Q: How does a nanobody grip a patch of strands where greasy side chains lie among histidines and positive charges, next to a loop with exposed backbone? The target is a secretion system C-terminal sorting domain-containing protein from a Marinimicrobia bacterium.

Target sequence: MALPSVFALHQNYPNPFNPVTTINYDLPKEADVVIRIHDIMGREIVELVNDNQLPGYKTVNWNGINANGLPVSAGMYFYSIHAGEFHSVRKMIFLK

Starting nanobody, numbered sequentially along the chain: EVQLVESGGGLVQAGGSLRLSCVASGITDDLKVMAWYRQPPGNERDWVATIFEEETFYADSVKGRFTVSRDNAKNTLYLQMNSLEPEDTATYYCWDLERYIWGQGTLVTVSS

Modelled complex:
Amino acid sequence: MALPSVFALHQNYPNPFNPVTTINYDLPKEADVVIRIHDIMGREIVELVNDNQLPGYKTVNWNGINANGLPVSAGMYFYSIHAGEFHSVRKMIFLK
Amino acid sequence: EVQLVESGGGLVQAGGSLRLSCVASGITDDLKVMAWYRQPPGNERDWVATIFEEETFYADSVKGRFTVSRDNAKNTLYLQMNSLEPEDTATYYCWDLERYIWGQGTLVTVSS
């Protein structure tokens, strides 16, 4: 299977979403990956990924639940990735 | 190394205006998502505004009075503060959500 050639963070799908969305990201090489969800204030809602990952096309889902297991409000959220020196941020819209 | 430096704070009378600047140094790409926070004396930091690309979001207490903007050619984030009230007195900080770094703060004092 071909590996990605560059790091990437893709737009979540579906967007807007209810209740689950998929975040795809690409790792051309092994990296320590952190993916976080933030509200529009920039506060951390939940950390979806925090581990070392091998190269590949990767996927993580979010179901609108915060780190305490409680549902968040409908609205706009940001999701960010850090993978080695790579960083990126995108927005998504959660519907209730 | 990326650093954020705020400036433009000072003493202003109620009803007055100030424009704060936040200059980013050490970056090689555009500022994408940035926020302003403020810390009133003796209180916690409160969110003021966020800009993501061309979209802006404001705390209810500042809507209609404050405007966040940026100039990517200068790597600078701005906060235009109008119709200032004594309750706006605080140290104002810029925050880069993508890089997870804070500026040092600039003090705004609004006298009655």
């Amino acid at each position: 299977m071909a590996l990605p050639s560059v790091f990437a963070l893709h737009q979540n799908y579906p967007n807007p979403f209810n209740p689950v969305t998929t975040i795809n990201y690409d790792l051309p090489k092994e990296a320590d990956v952190v993916i976080r969800i933030h509200d529009i204030m920039g506060r951390e809602i939940v950390e979806l990924v925090n581990d070392n990952q091998l190269p590949g096309y990767k996927t993580v889902n979010w179901n609108g639940i915060n780190a305490n297991g409680l549902p968040v409000s409908a609205g706009m959220y940001f999701y960010s990735i850090h993978a080695g020196e790579f960083h990126s941020v995108r927005k998504m819209i959660f519907l209730k | 190394e990326v650093q954020l430096v705020e400036s433009g704070g000072g003493l202003v009378q109620a009803g007055g205006s100030l424009r704060l600047s936040c200059v980013a140094s050490g970056i090689t790409d555009d500022l994408k998502v940035m926020a302003w926070y403020r810390q009133p004396p003796g209180n916690e930091r409160d969110w003021v505004a966020t800009i993501f690309e061309e979209e802006t979001f404001y705390a209810d207490s500042v809507k209609g009075r404050f405007t966040v903007s940026r100039d990517n050619a200068k790597n600078t984030l701005y906060l235009q503060m109008n119709s200032l009230e004594p309750e706006d007195t605080a140290t104002y900080y810029c925050w880069d959500l993508e890089r997870y770094i804070w500026g040092q703060g600039t003090l705004v004092t609004v006298s009655s």

A: It has to cover the nonpolar surface while satisfying the polar groups. All structures and binding outcomes here are computed, and none has been measured.

Initially, the binder's V33 (CDR1), T50 and F52 (CDR2), and L97 (CDR3) surround target F78. Binder T50 and framework Y37 hydrogen-bond to the target's loop backbone at I40 and M41, and binder E55 forms a salt bridge with target K91. Each trial is compared with the parent sequence, the best design up to that point.

Q: How does L97->Y + R99->K affect recognition of the target?

A: Predicted recognition suffers badly. In the parent's CDR3, L97 nestles against target H38, G42 and F78, while R99 rests on target H87. The variant has no reliable pose. Tyrosine may be too bulky, but either mutation could be responsible.

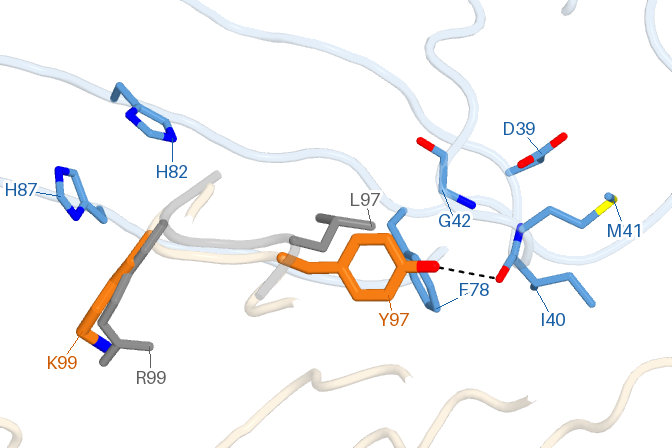
L97->Y + R99->K near target G42, F78 and H87, with old side chains gray, new ones orange and target residues blue. In every panel, a dashed line is a polar contact in that particular model; only those that persist from model to model count as bonds in the text.

Q: How should T50->H + E98->D rank against the parent sequence?

A: Far below it in predicted binding, with no dependable placement. Binder E98 in CDR3 normally hydrogen-bonds to target H87 and, through its backbone, to target H82. Aspartate keeps the charge but shortens the reach, while histidine may crowd position 50.

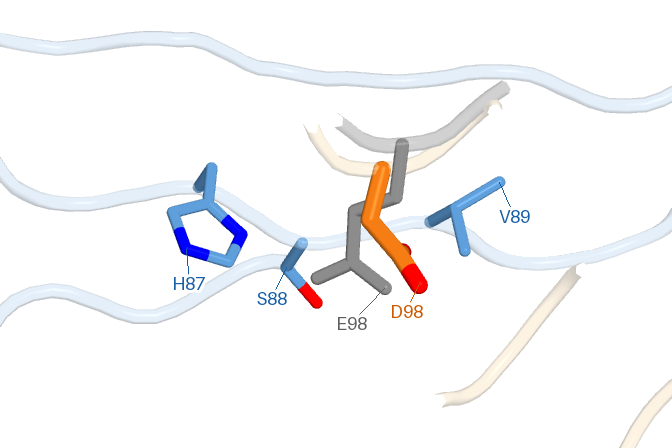
E98->D beside target H87, S88 and V89.

Q: Would you expect T50->Y + F52->M to loosen the binder's hold?

A: Yes, the predicted hold loosens greatly, and the pose becomes uncertain. A large ring replaces the small threonine by the target loop, and a flexible chain replaces the ring lying across target F78, V89, R90 and K91.

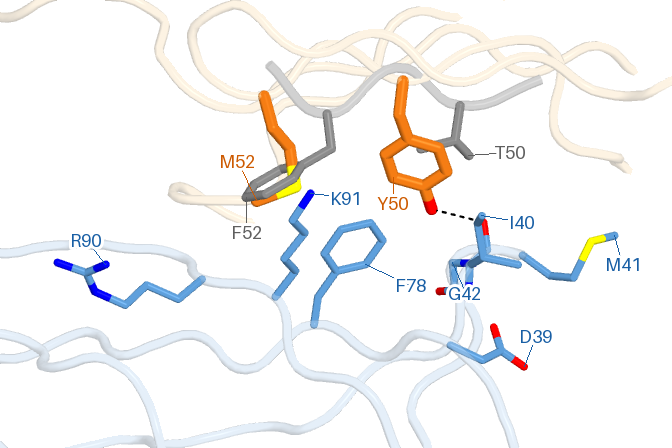
T50->Y + F52->M near target I40, F78 and K91.

Q: Does T50->I + L97->Q represent an improvement?

A: No, a large predicted regression, without a trustworthy pose. Isoleucine lacks the hydroxyl that threonine can offer the target's I40 backbone, and glutamine brings a polar amide where leucine covers target F78.

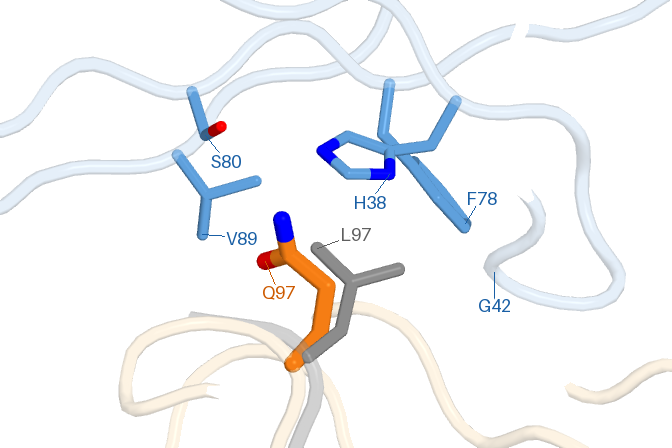
L97->Q, laid onto the parent's pose, near target H38, G42 and F78.

Q: Is F52->Y + L97->H an improvement over the parent sequence?

A: No, it is predicted to be a long step backward, and no clear binding arrangement emerges. Both mutations add polarity around target F78, which may be costly if those groups find no partners.

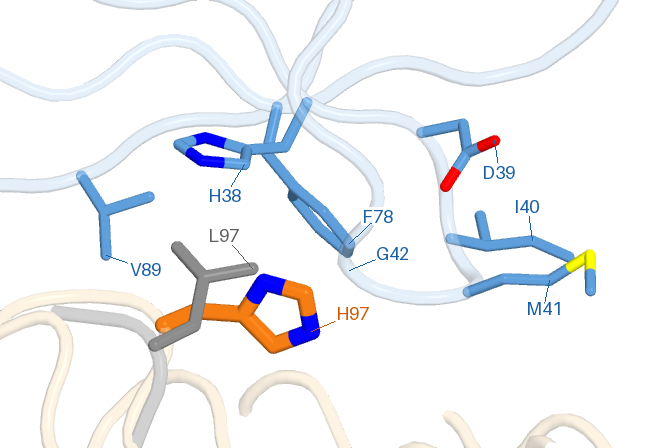
L97->H near target H38, G42 and F78.

Q: What does F52->I + F57->Y do to recognition?

A: Predicted recognition falls sharply. Binder F57 in CDR2 ordinarily lies against target I40 and M76, both nonpolar. It gains a hydroxyl as position 52 loses its ring, and without a reliable pose the cause stays unclear.

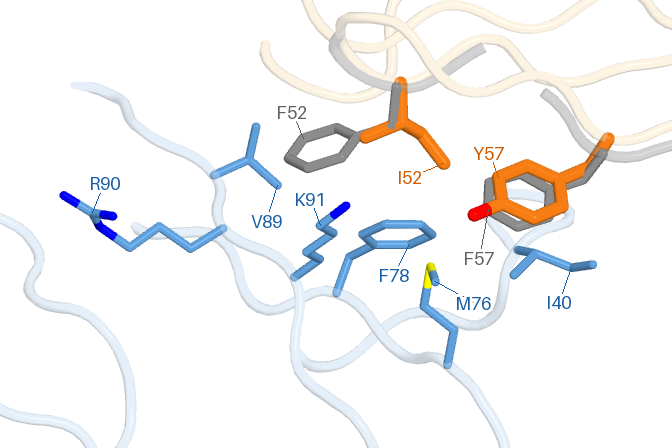
F52->I + F57->Y near target I40, M76, F78 and K91.

Q: Where does F52->L + L97->K rank?

A: Far below the parent, with no settled pose in the prediction. Leucine keeps position 52 greasy, but lysine brings a charge toward target F78, where shedding its water could be expensive.

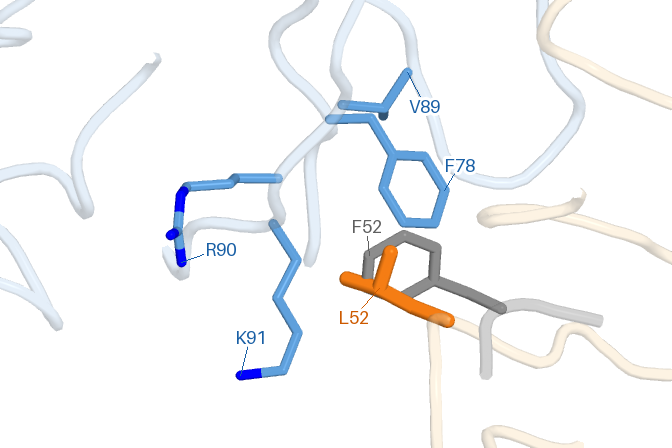
F52->L beside target F78, V89, R90 and K91.

Q: Would V33->P + R99->Y loosen the hold?

A: No, it is predicted to tighten it, and this variant becomes the parent sequence. Binder P33 keeps valine's contact with target V89 but leaves target F78, and Y99 rests on target H87 as arginine does.

Elsewhere, binder E53 gains a salt bridge to target K91 and binder E55 reaches target M76, while binder K32 leaves target V89 and binder E98 loses its hydrogen bond to target H87. These trades do not clearly explain the gain.

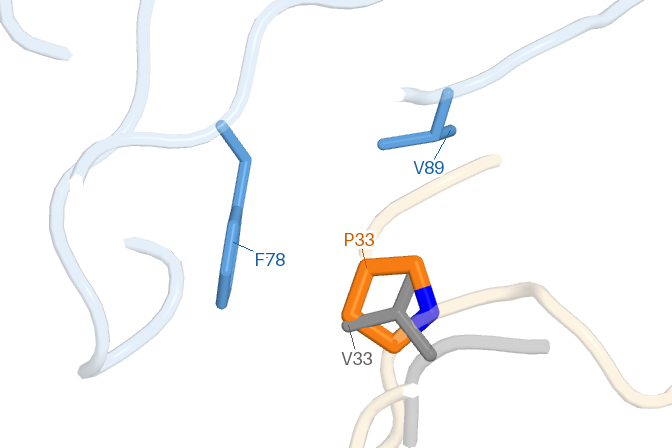
V33->P beside target F78 and V89.

Q: Does T50->S + Y100->L improve binding?

A: No, predicted binding regresses. Binder S50 retains the hydrogen bond to the target's I40 backbone but, lacking threonine's methyl, loses target F78. In CDR3, Y100 lies against target R36 and H38 and hydrogen-bonds to the latter, whereas leucine only grazes them. Both losses plausibly matter.

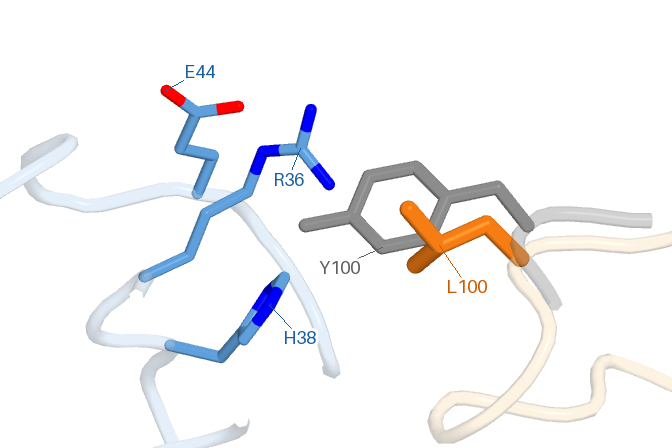
Y100->L near target R36, H38 and E44.

Q: Is L97->R + E98->M an improvement over the parent sequence?

A: No, it is a major predicted setback. Binder R97 still meets target H38 and F78 but loses G42. Binder M98 keeps the backbone bond to target H82 and lies along target H87, S88 and V89. Adding a positive charge and removing a negative one may suit this basic face poorly.

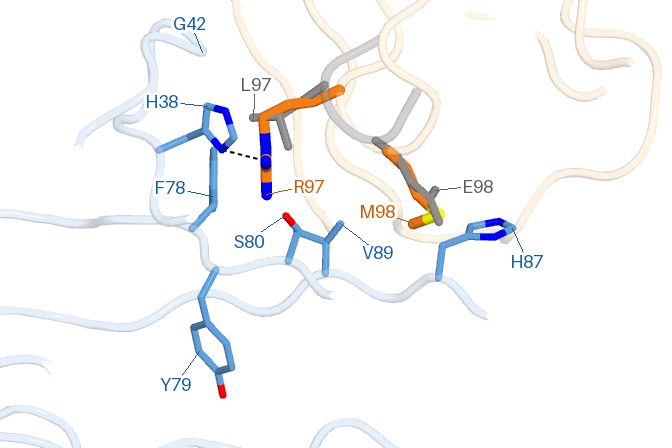
L97->R + E98->M near target H38, F78, H87 and V89.

Q: How does L97->I + Y100->W affect recognition?

A: Predicted recognition improves, and both mutations are carried forward. Binder I97 keeps leucine's partners. W100 still covers target R36 and H38, extends to V34, S80 and H82, and hydrogen-bonds to S80 in place of H38. Binder W95 also gains a bond to the target's G42 backbone, although binder F52 leaves target V89 and R90 and binder E55 leaves target M76.

The broad indole, with its NH donor, seems the likelier source of the gain, but this pair cannot prove it.

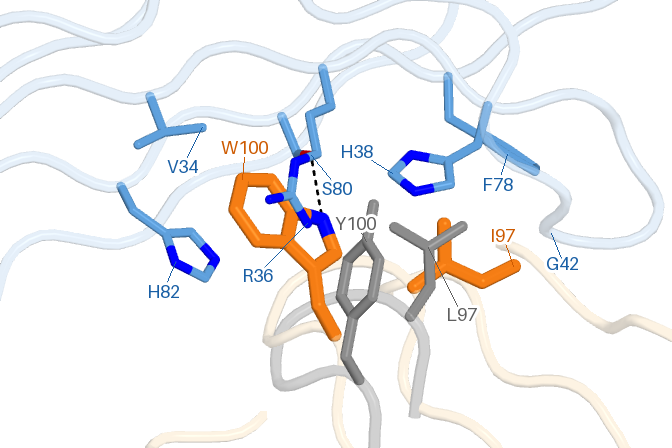
L97->I + Y100->W among target V34, R36, H38, F78, S80 and H82.

Q: How should F52->Y + W100->F rank?

A: Far below the parent in predicted binding. Binder Y52 keeps target F78 and K91, but F100 touches only target H38, and binder W95 loses its bond to target G42. Phenylalanine is smaller than tryptophan and has no donor for target S80, so a ring alone appears insufficient.

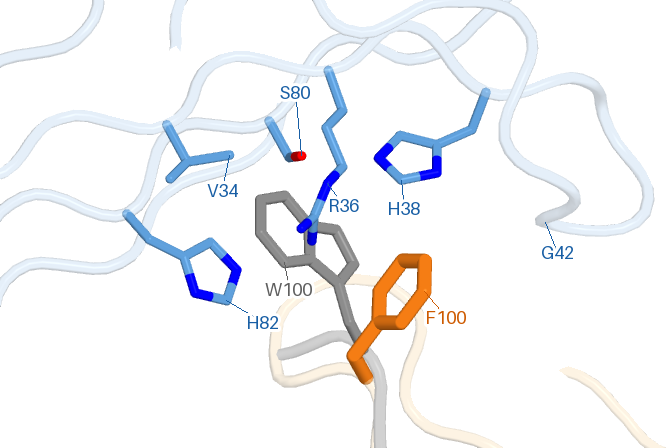
W100->F near target R36, H38, S80 and H82.

Q: Would you expect F52->V + I97->Q to loosen the hold?

A: Yes, the modelled hold loosens. Binder V52 reaches target F78 but no longer K91. Binder Q97 hydrogen-bonds to target H38 and, by its backbone, to S80, yet gives up G42. The bonds from binder W95 to target G42 and binder E98 to target S88 also disappear. The new polar contacts apparently fail to cover these losses.

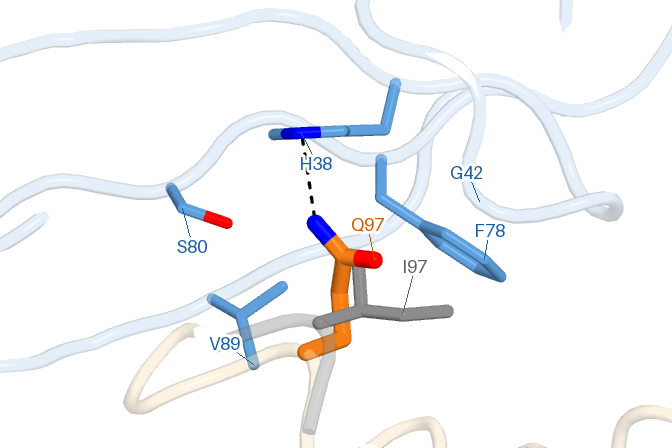
I97->Q near target H38, G42, F78 and S80.

Q: Does P33->V + Y99->R represent an improvement?

A: Yes, a predicted improvement, giving a new parent sequence. Binder V33 touches target F78 and V89 just as proline does here, and R99 stays on target H87. Binder K32 regains target V89, and binder E98 recovers its hydrogen bond to target H87 while losing its packing there and its bond to target S88.

This undoes an earlier winning pair. Its value may depend on I97 and W100, or the predictions may simply vary; the contacts do not decide.

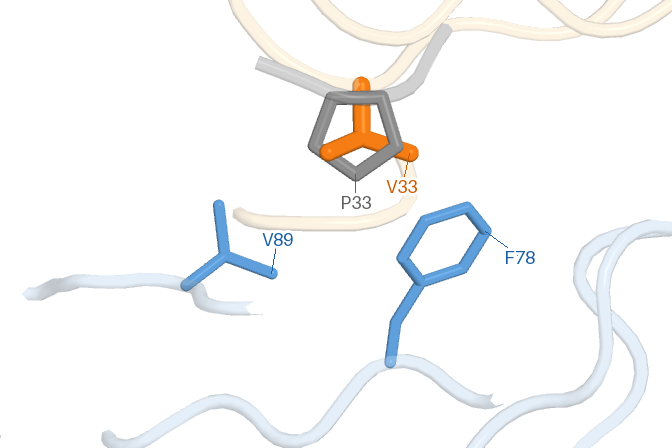
P33->V beside target F78 and V89.

Q: Is T50->W + F52->Q an improvement over the parent sequence?

A: No, predicted binding drops steeply, and no credible pose remains. Tryptophan probably overfills the space threonine occupies by target I40 and F78, while glutamine replaces the ring against target F78 and K91.

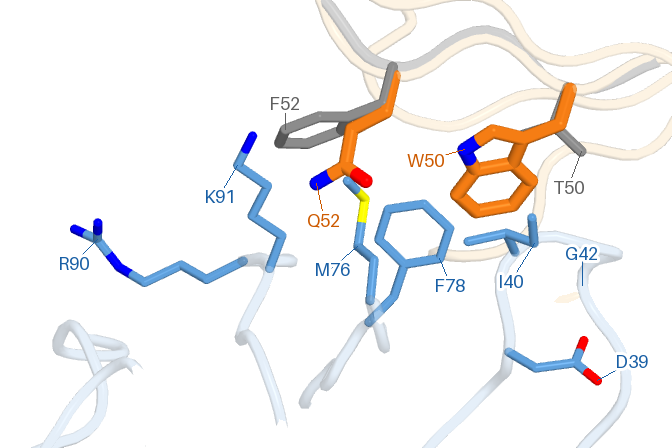
T50->W + F52->Q, laid onto the parent's pose, near target I40, F78 and K91.

Q: What is the effect of F52->G + E98->L on recognition?

A: Predicted recognition looks essentially the same, so the parent stays. Binder G52 makes no lasting contact. Binder L98 loses the hydrogen bond to target H87 but lies against it and keeps the backbone bond to target H82. Binder R99 leaves target H87.

Other residues may compensate: binder D29 bonds to target H87, binder E54 pairs with target K91, and binder E55 touches target M76. In this combination, neither F52 nor the E98 charge is essential.

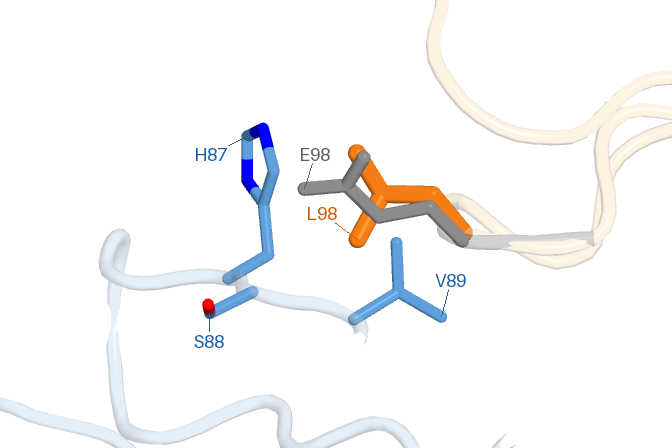
E98->L beside target H87, S88 and V89.

Q: Where does T50->I + I97->Q rank?

A: Far below the parent, with no reliable predicted pose. The bond from binder T50 to the target's I40 backbone and the nonpolar cover from binder I97 are both at stake. Q97 retains a pose when paired with V52, which casts suspicion on I50.

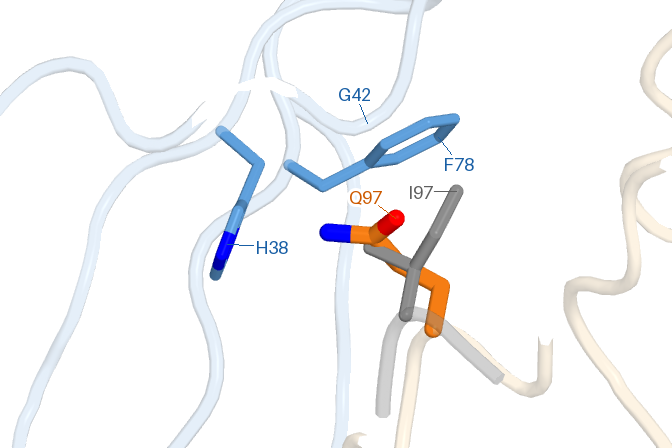
I97->Q near target H38, G42 and F78.

Q: Would I97->L + W100->L loosen the hold?

A: Yes, the computed hold is much looser. Binder L97 keeps the same partners, but L100 only brushes target R36 and H82, and binder W95 loses its bond to target G42. Since L97 serves in earlier parents, losing the indole is the likelier cause.

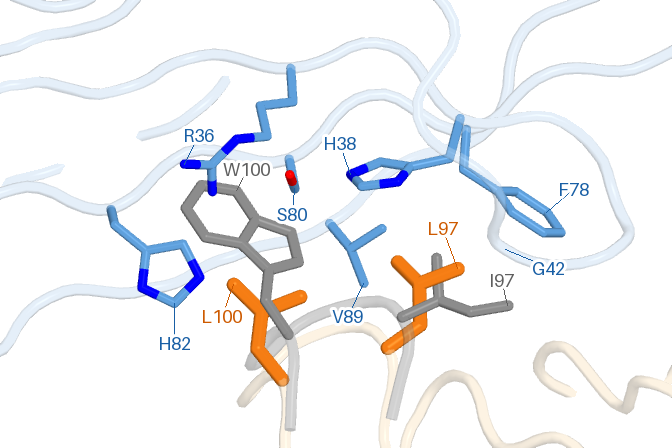
I97->L + W100->L near target R36, H38, F78, S80 and H82.

Q: Does I97->H + W100->K improve binding?

A: No, it is a severe predicted regression, leaving the pose unresolved. Histidine makes the contact with target F78 more polar, and lysine replaces the broad ring with a charge that target R36 may repel.

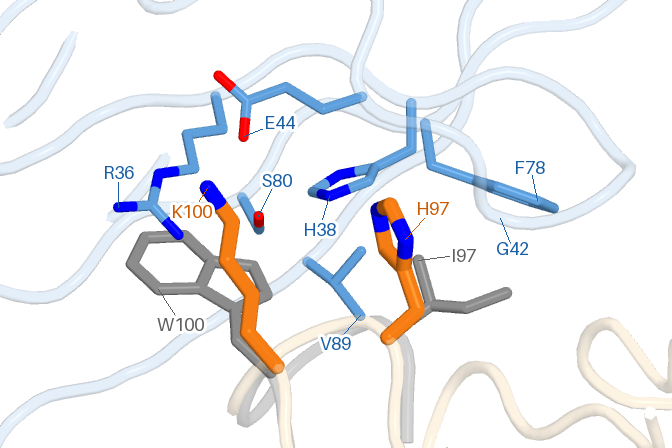
I97->H + W100->K, laid onto the parent's pose, near target R36, H38 and F78.

Q: Which design comes out best overall?

A: The one differing from the start only by L97->I + Y100->W. Its predicted binding is far better than the starting design's, and its interface is modelled with confidence.

Final sequence: EVQLVESGGGLVQAGGSLRLSCVASGITDDLKVMAWYRQPPGNERDWVATIFEEETFYADSVKGRFTVSRDNAKNTLYLQMNSLEPEDTATYYCWDIERWIWGQGTLVTVSS

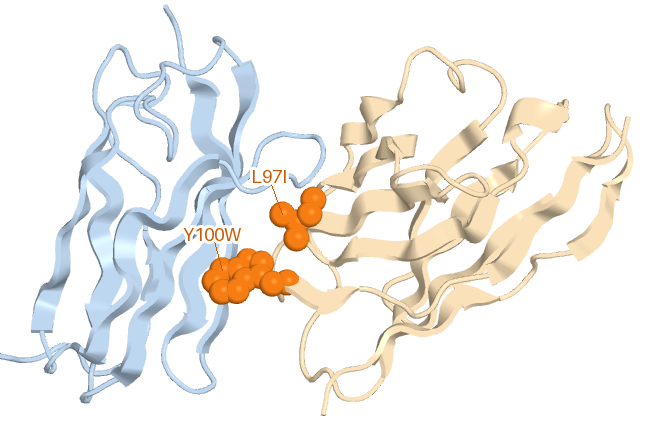
The whole final complex, with the target pale blue, the binder pale orange and side chains that differ from the start as orange spheres.

Q: What does this target want from a binder?

A: The predictions favor tryptophan at binder position 100, spanning target V34, R36, H38, S80 and H82. At 97 they favor isoleucine or leucine against target H38, G42 and F78, and at 50 a threonine that bonds to the target's I40 backbone while touching F78.

Binder Y37 and W95 add bonds to the target's loop backbone, V33, W47 and F57 supply nonpolar cover, and E55 pairs with target K91. Binder positions 52 and 98 appear more negotiable, although the backbone bond from 98 to target H82 persists with glutamate, methionine and leucine.

Although the mutations all come in pairs, the predictions consistently disfavor variants with larger residues at 50, polar, charged or aromatic residues at 97, or leucine, phenylalanine or lysine at 100.